The binder covers a mostly helical surface of a Spo0A C-terminal domain-containing protein from Evtepia sp., along with neighboring loops. The binder is an antibody Fv. All structures and binding outcomes here come from computation, and none has been measured.

Target sequence: MGDRAEQMLRQWGVPPNYVGYAYLLDAADLFRQGVAPSPQLFETIAQRHGKRGFQVRKGMANVAKYLRTTAMGQAWRREQGRLLSHWDVIFLLWGAVGKGQP

Starting design: VH: EVKLLESGGGLVQPGGSQKLSCAASGFLFFLYSMSWVRQAPGKGLEWIGEINVVDGETNYTPSLKDKFIISRDNAKNTLYLQMSKVRSEDTALYYCAREYMQALHYWGQGTTLTVSS VL: DIVMTQAAFSNPVTLGTSASISCRSSKSVMDKSGINFLYWYLQKPGQSPQLLIYQDLPDLSGVPDRFSSSGSGTDFTLRISRVEAEDVGVYYCAQGFQYPYTFGGGTKLEIK

Predicted complex (target, then binder):
């Protein structure tokens, strides 16, 4: 758990008690295995939790909603001209994990 | 507005050292991994390497890793390229680039390093 | 290293017609979920390169829809419909599948 994904989520200030926190860590595991983000990501993670893909997506969307209230999310809005979405969070996390880190 | 401004180029003698800087503004620098890319006169693009946003791990084009050191200072929003033992073939326009979706999303204007013969 | 190969020149094109630029990689750049880590960059005369297309990923660049990229694995094509004068420049394909990241040699698009 000392991996890049958890370190990054903590640096962003994502509360660990959000269900989306765990889903994002699962996403990072897939990224380390060389899987790029796609809509299939949600169903893949959902199967691990006995959930449906839309529940996983919603969990991640709630993380993005929380982050919009932080300095990170406000700066994102200013920089990009739009609100931080769950896809933005996913892509930022994917970039942080990088290529195939053990 | 995202801006990347490279500096520190100029004329350097063979065997010399040089440090290039890339000043970032208009975005949260600490969210992004960063790359350096160079372009020799009349030639194509060559990826030099990157530095990871989280732990500062660097990855280089293998033929360049003994000559170049990439570093960053998040407090100053600045990316660096330290070059050593430069040769005439290192003459190029050097760009920094911000990574997003594992692509080089935004590029600076570049700074020219000229290694005199 | 994955070698990306492009012809140095395309045939000159008439404004308003279509152009195609080919790119071949020496190894597959497709991940196990079917996503190709293939990118196109445009360098206009006197300018820095700019990201043009992420082939299989969401388009964050805002590029006009007359640009499209297709292909899979090792063979890719950038298609430019209704070529305009501002499309002049050098088009680089690139892979982000494995280190080191590599570019093709660039294909120069010229207008008749």
């Amino acid at each position: 758990m000392g991996d890049r994904a958890e370190q990054m989520l903590r640096q962003w200030g994502v509360p660990p008690n959000y269900v989306g926190y765990a889903y994002l860590l699962d996403a990072a595991d897939l990224f380390r295995q060389g899987v790029a983000p796609s809509p299939q990501l949600f169903e893949t993670i959902a199967q691990r939790h006995g959930k449906r893909g839309f529940q996983v997506r919603k969990g991640m969307a709630n993380v993005a909603k929380y982050l919009r209230t932080t300095a990170m999310g406000q700066a994102w809005r200013r920089e990009q001209g739009r609100l931080l979405s769950h896809w933005d969070v996913i892509f930022l996390l994917w970039g942080a994990v990088g290529k195939g880190q053990p | 507005e995202v801006k990347l401004l490279e500096s520190g180029g100029g004329l350097v003698q063979p065997g010399g050292s040089q440090k290039l800087s890339c000043a970032a503004s208009g975005f949260l620098f600490f969210l992004y991994s960063m790359s350096w890319v160079r372009q020799a006169p009349g030639k194509g693009l060559e990826w030099i390497g990157e530095i990871n946003v989280v732990d500062g791990e660097t990855n280089y084009t293998p033929s360049l890793k003994d000559k170049f050191i990439i570093s960053r200072d998040n407090a100053k929003n600045t990316l660096y390229l330290q070059m050593s033992k430069v040769r005439s073939e290192d003459t190029a326009l050097y760009y920094c680039a911000r990574e997003y979706m594992q692509a080089l999303h935004y590029w600076g204007q570049g700074t020219t390093l000229t290694v005199s013969s | 290293d994955i070698v990306m190969t492009q012809a140095a020149f395309s045939n000159p094109v008439t404004l308003g017609t279509s152009a195609s630029i080919s790119c071949r990689s020496s190894k597959s750049v497709m991940d196990k979920s079917g996503i190709n880590f293939l990118y196109w960059y445009l360098q206009k005369p006197g300018q820095s390169p700019q990201l043009l297309i992420y082939q299989d990923l969401p388009d964050l660049s805002g590029v006009p829809d007359r640009f499209s990229s297709s292909g899979s694995g090792t063979d890719f094509t950038l298609r430019i419909s209704r070529v305009e004068a501002e499309d002049v420049g050098v088009y680089y394909c690139a892979q982000g599948f494995q280190y080191p990241y590599t570019f093709g040699g660039g294909t120069k698009l010229e207008i008749k």

H: and L: mark the binder's heavy and light chains, each numbered sequentially; unprefixed residues belong to the target. Each mutant is built on and compared with the baseline, the best design so far.

## Mutant 1

Q: H:Asn52 hydrogen-bonds to Arg4 and the Ala96 backbone, while L:Phe97 grazes Lys99. Do H:Asn52 to Tyr and L:Phe97 to Glu together impair binding?

A: Yes, predicted binding is severely impaired, and no reliable pose emerges. A bulky ring may not fit between Arg4 and Ala96, but either substitution could be responsible.

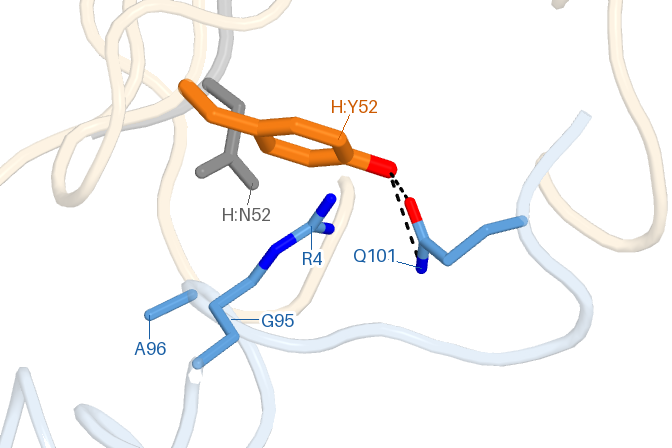
H:Asn52 to Tyr near Arg4, Gly95 and Ala96, with the old side chain gray, the new one orange and target residues blue. These views use one predicted model apiece and draw its polar contacts as dashes; the text goes by what most predictions agree on, which may be fewer bonds.

## Mutant 2

Q: L:Ser33 brushes Val35 and Ala36; L:Phe37 rests against Ala36 and Trp94. Would L:Ser33 to Asn with L:Phe37 to Leu bind better or worse?

A: Better, by prediction, and both enter the baseline. L:Asn33 skims Val35 and Ser38, while L:Leu37 keeps the Trp94 contact. A smaller hydrophobic group may fit more comfortably there, though this pair alone cannot assign credit.

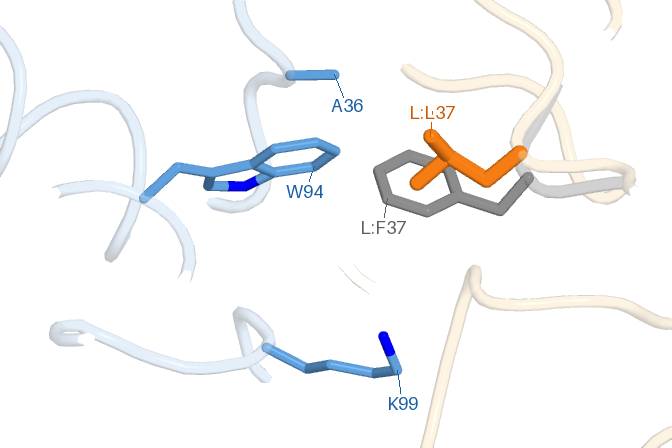
L:Phe37 to Leu beside Ala36, Trp94 and Lys99.

## Mutant 3

Q: H:Gly26 only just reaches Glu79. In what direction, if any, would H:Gly26 to Ala move binding?

A: Predicted binding stays put. Alanine remains marginal. Glu79 trades a hydrogen bond with the H:Leu28 backbone for a salt bridge with H:Arg98 and contact with H:Val2, apparently an even exchange.

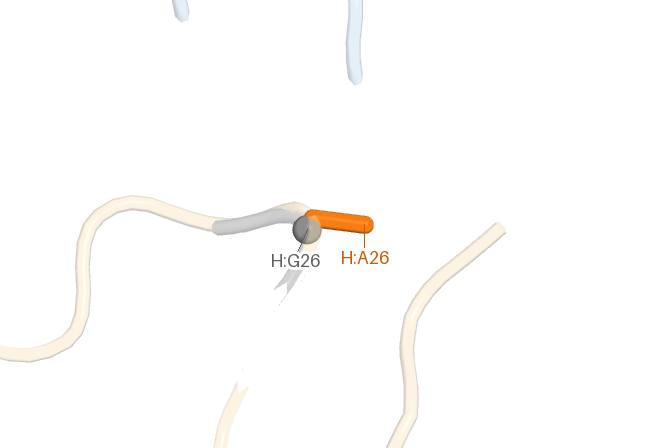
H:Gly26 to Ala, with no target residue near enough to draw.

## Mutant 4

Q: H:Met101 and L:Pro58 both lie against Phe91. Do H:Met101 to Ala and L:Pro58 to Ala impair binding?

A: No, modelled binding is left intact. H:Ala101 touches Trp94 instead, L:Ala58 makes no lasting contact, and H:Tyr100 loses its hydrogen bond to Asp88. Neither original side chain seems essential, although a new H:Arg98 salt bridge to Glu79 may compensate.

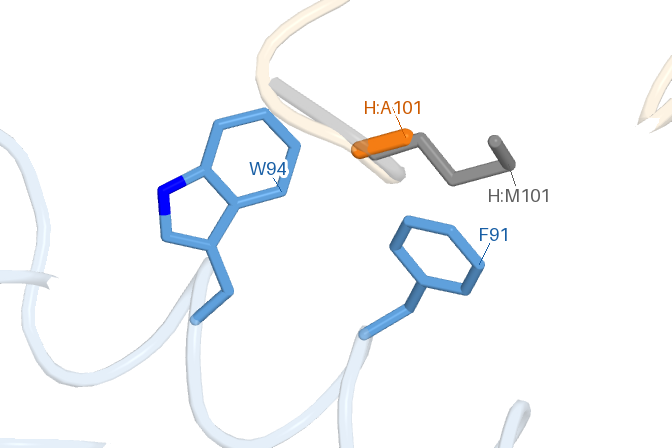
H:Met101 to Ala beside Phe91 and Trp94.

## Mutant 5

Q: L:Gly96 hydrogen-bonds to Lys99 through its backbone. Would L:Gly96 to Ser bind better or worse?

A: Neither; the prediction is about the same. Serine keeps the bond, which needs no particular side chain.

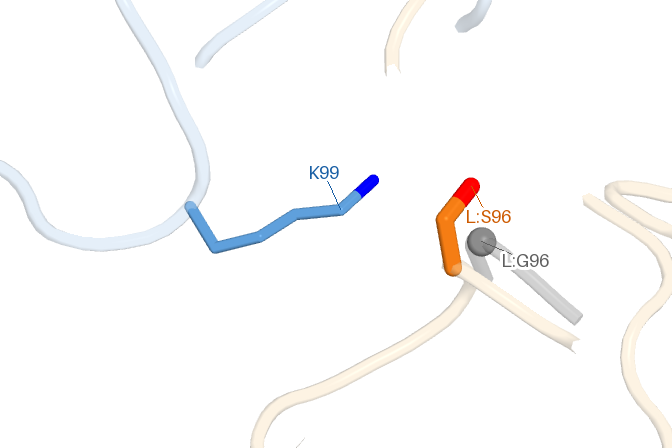
L:Gly96 to Ser beside Lys99.

## Mutant 6

Q: H:Gly26 sits at the fringe, near Glu79. Which way, if any, would H:Gly26 to Arg move binding?

A: Computed binding holds level. Despite its complementary charge, arginine only grazes Glu79. As with alanine, the position seems too peripheral to matter.

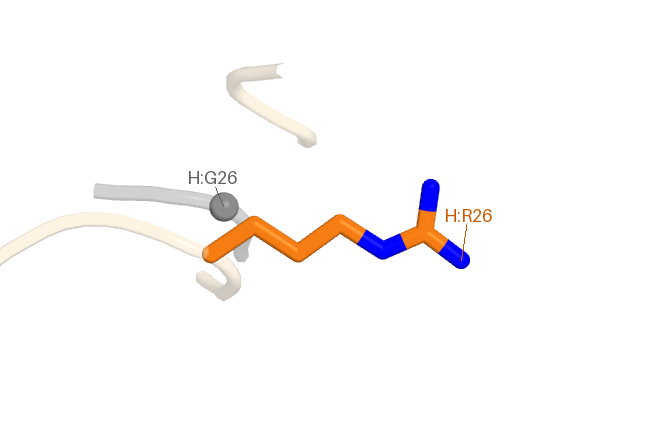
H:Gly26 to Arg, with no target residue within drawing range.

## Mutant 7

Q: H:Asn52, in CDR-H2, lies against Arg4 and hydrogen-bonds to the Ala96 backbone. Does H:Asn52 to Glu impair binding?

A: Yes, predicted binding falls sharply. Glutamate forms a salt bridge with Arg4, and H:Glu50 and H:Glu99 pair with Lys99. However, the Ala96 bond disappears, H:Val54 leaves Gln7 and Ala96, and H:Asp55 no longer lies against Arg4. Compact, neutral asparagine probably seats this loop in a way that glutamate, and perhaps tyrosine, cannot.

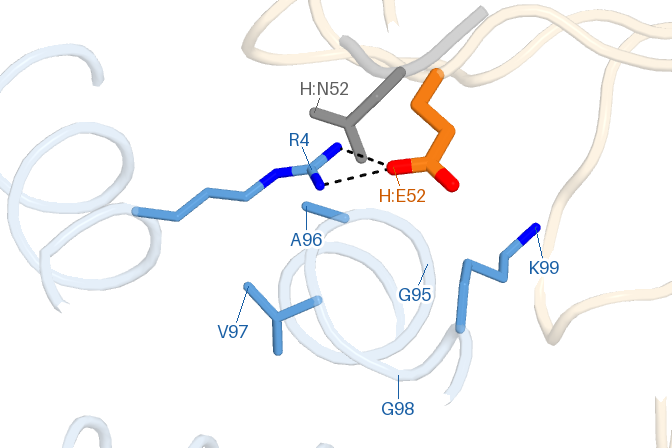
H:Asn52 to Glu among Arg4, Ala96 and Lys99.

## Mutant 8

Q: L:Lys32 brushes Gln33 and Val35; L:Leu37 presses on Trp94. Would L:Lys32 to Tyr with L:Leu37 to Asp bind better or worse?

A: Worse, in the model. L:Tyr32 stays marginal, while L:Asp37 gives up Trp94 for a salt bridge with Lys99. Although L:Tyr54 now reaches Trp94, a charge probably suits this spot less than leucine or phenylalanine does. Neither substitution is tested alone.

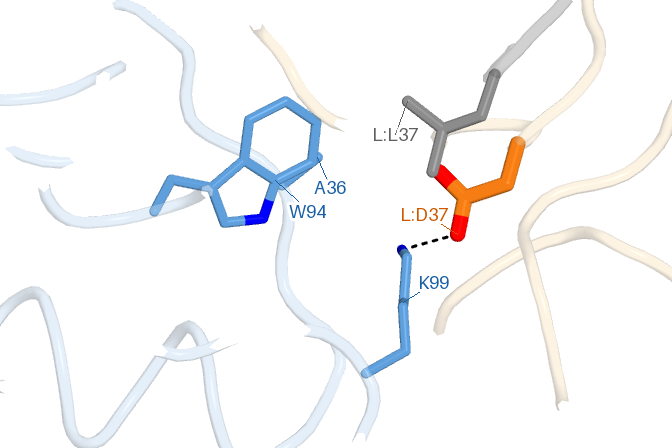
L:Leu37 to Asp near Ala36, Trp94 and Lys99.

## Mutant 9

Q: L:Leu57, in CDR-L2, touches Trp94. In what direction, if any, would L:Leu57 to Tyr move binding?

A: Upward, by prediction, making this the baseline. Tyrosine contacts Pro37, Phe91 and Trp94 and hydrogen-bonds to the Pro37 backbone. A ring tipped with a hydroxyl plausibly suits an aromatic patch bordered by exposed backbone. Elsewhere, H:Arg98 pairs with Glu79, while the H:Leu28 bond to Glu79, the H:Tyr100 bond to Asp88 and the L:Pro58 contact with Phe91 lapse.

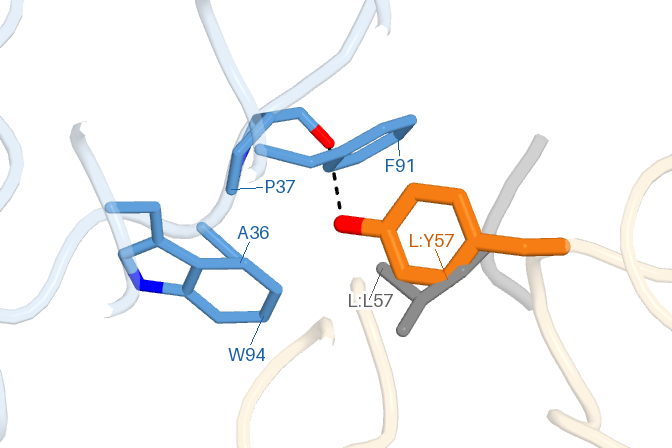
L:Leu57 to Tyr among Pro37, Phe91 and Trp94.

## Mutant 10

Q: H:Met101, in CDR-H3, now contacts both Phe91 and Trp94. Does H:Met101 to Ile impair binding?

A: Yes, computed binding is impaired. Isoleucine touches the same rings, but H:Gln102 loses its hydrogen bonds to the Trp94 backbone and Lys99, and H:Asn52 its bond to Arg4. Since alanine was tolerated in an earlier pair, branching close to the backbone may be what disturbs the loop.

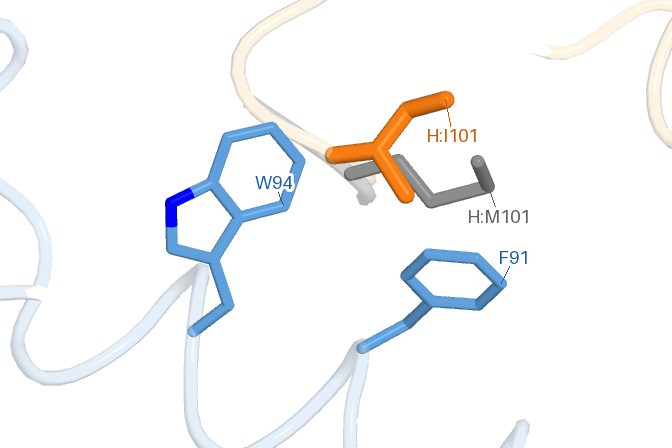
H:Met101 to Ile against Phe91 and Trp94.

## Mutant 11

Q: L:Tyr99 lies along the target's Lys99. Would L:Tyr99 to Trp bind better or worse?

A: Neither; it is expected to bind about equally. Tryptophan keeps the contact, though H:Gln102 loses its bond to Lys99. The larger ring seems to add nothing.

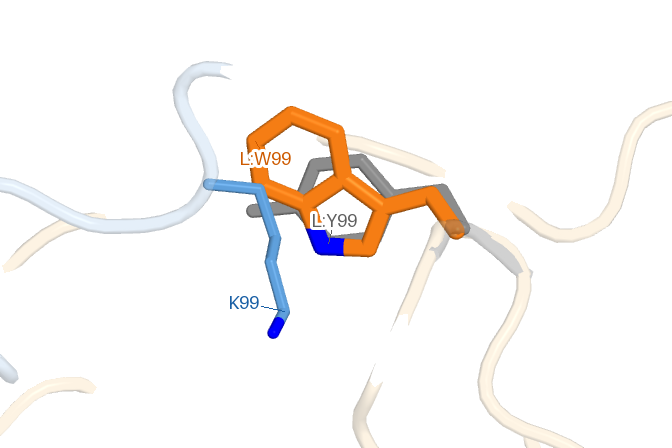
L:Tyr99 to Trp alongside Lys99.

## Mutant 12

Q: L:Asn33 lightly touches Val35. Which way, if any, would the reversion L:Asn33 to Ser move binding?

A: Nowhere, according to the model. Serine skims Val35, Ala36 and Ser38, and L:Asp31 settles against Ala36. This suggests that L:Leu37 supplied the gain in mutant 2, although the baseline has since changed.

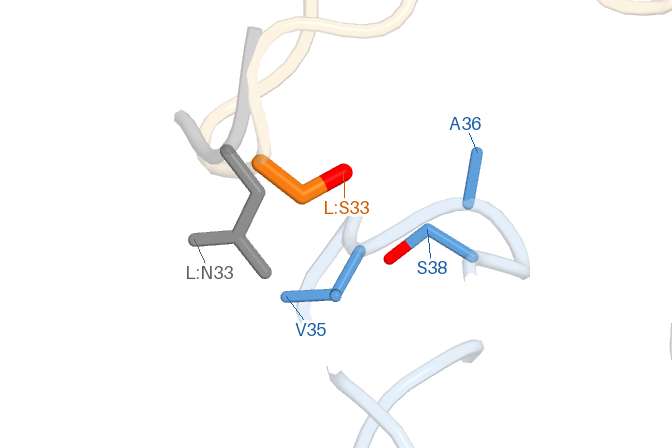
L:Asn33 to Ser near Val35, Ala36 and Ser38.

## Mutant 13

Q: The L:Gly96 backbone bonds to Lys99, which L:Gln98 just grazes. Do L:Gly96 to Gln and L:Gln98 to Asp impair binding?

A: No, predicted binding is essentially unchanged. The backbone bond survives again, and L:Asp98 finds no stable partner. An acid merely placed near lysine apparently earns little.

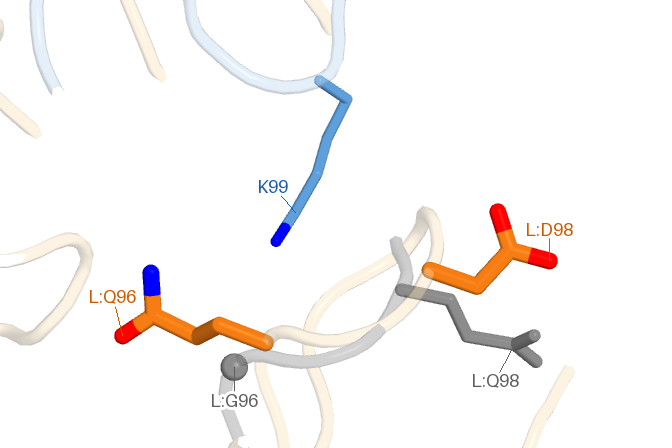
L:Gly96 to Gln and L:Gln98 to Asp near Lys99.

## Mutant 14

Q: H:Val54 nestles among Arg4, Gln7, Met8 and Ala96. Would H:Val54 to His bind better or worse?

A: Worse, as modelled. Histidine hydrogen-bonds to Gln7 and keeps Met8 but loses Arg4 and Ala96. H:Asp55 also stops resting on Arg4, and the L:Gly96 bond to Lys99 goes. The new polar contact probably cannot repay the loss of valine's snug fit.

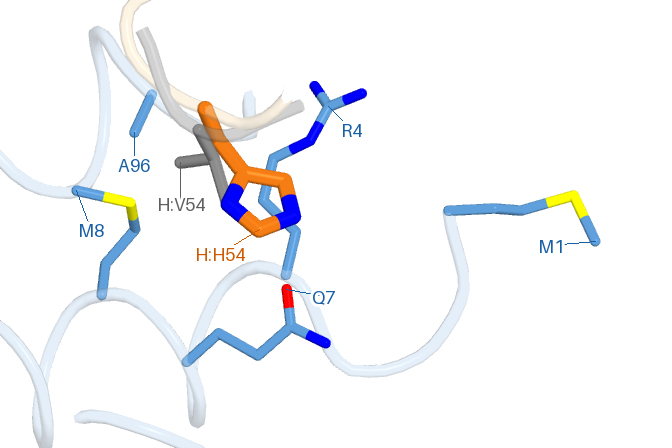
H:Val54 to His among Arg4, Gln7, Met8 and Ala96.

## Mutant 15

Q: H:Arg98 forms a salt bridge with Glu79, and L:Lys32 now rests on Val35. In what direction, if any, would H:Arg98 to Tyr with L:Lys32 to Tyr move binding?

A: Steeply downward in the prediction, with no trustworthy pose to inspect. Arginine at the base of CDR-H3 often supports that loop, so its loss could matter beyond the salt bridge. However, L:Tyr32 also appeared in mutant 8, so blame remains unassigned.

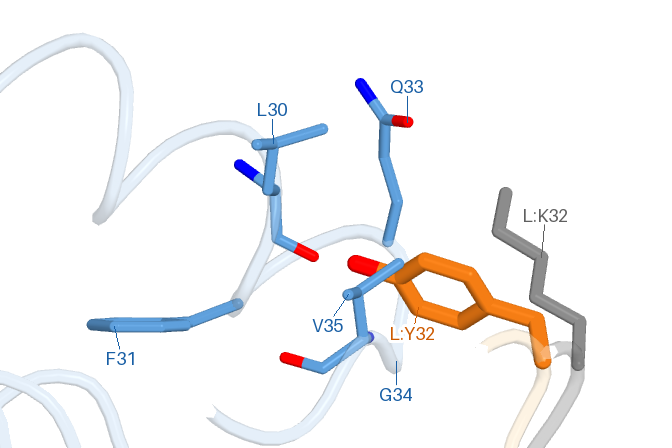
L:Lys32 to Tyr near Gln33, Gly34 and Val35, with the mutant laid onto the earlier design's pose.

## Mutant 16

Q: L:Tyr99, in CDR-L3, contacts Lys99 without hydrogen-bonding to it. Does L:Tyr99 to Asn impair binding?

A: No, it improves predicted binding and joins the baseline. Asparagine keeps the contact and adds a hydrogen bond. H:Glu50 gains a salt bridge with Lys99, and H:Gln102 bonds to the Gly98 backbone. Glu79 returns to the H:Leu28 backbone, releasing H:Arg98, H:Val2 and H:Phe27. A small amide probably gives lysine better access to polar partners than either aromatic ring does.

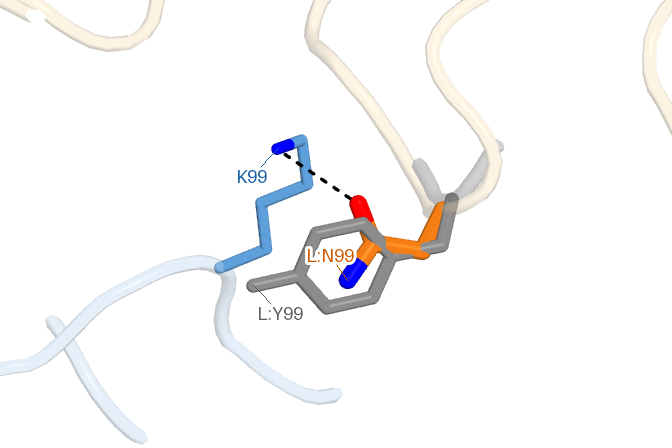
L:Tyr99 to Asn beside Lys99.

## What the predictions favor

The best design is mutant 16, carrying L:Ser33 to Asn, L:Phe37 to Leu, L:Leu57 to Tyr and L:Tyr99 to Asn. It is predicted to bind far better than the start, with a confidently modelled interface.

Final design: VH: EVKLLESGGGLVQPGGSQKLSCAASGFLFFLYSMSWVRQAPGKGLEWIGEINVVDGETNYTPSLKDKFIISRDNAKNTLYLQMSKVRSEDTALYYCAREYMQALHYWGQGTTLTVSS VL: DIVMTQAAFSNPVTLGTSASISCRSSKSVMDKNGINLLYWYLQKPGQSPQLLIYQDYPDLSGVPDRFSSSGSGTDFTLRISRVEAEDVGVYYCAQGFQNPYTFGGGTKLEIK

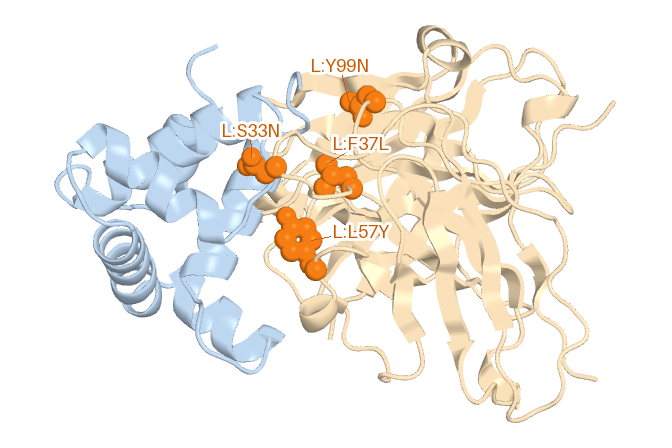
The whole final complex, target pale blue and binder pale orange, with side chains that differ from the start as orange spheres.

Around Arg4, Met8 and Ala96, the predictions favor compact side chains: neutral H:Asn52 for hydrogen bonding and H:Val54 for close packing, with H:Asp55 and H:Glu57 supplying negative charge. H:Leu28 and H:Leu31 cover the nonpolar patch around Met72, though neither was varied.

Phe91 and Trp94 favor hydrophobic partners, including L:Leu37, H:Tyr100 and unbranched H:Met101, with L:Tyr57 also bonding to the Pro37 backbone. Lys99 favors the small polar L:Asn99, supported by H:Glu50. The residues at H:26, L:33 and L:96 tolerate the substitutions tried.

The predictions argue against larger residues at H:52 and H:54, isoleucine at H:101 and, less certainly, an acid at L:37 or tyrosine at H:98 or L:32. On this surface, a new salt bridge or hydrogen bond appears to be a poor trade when it displaces close packing.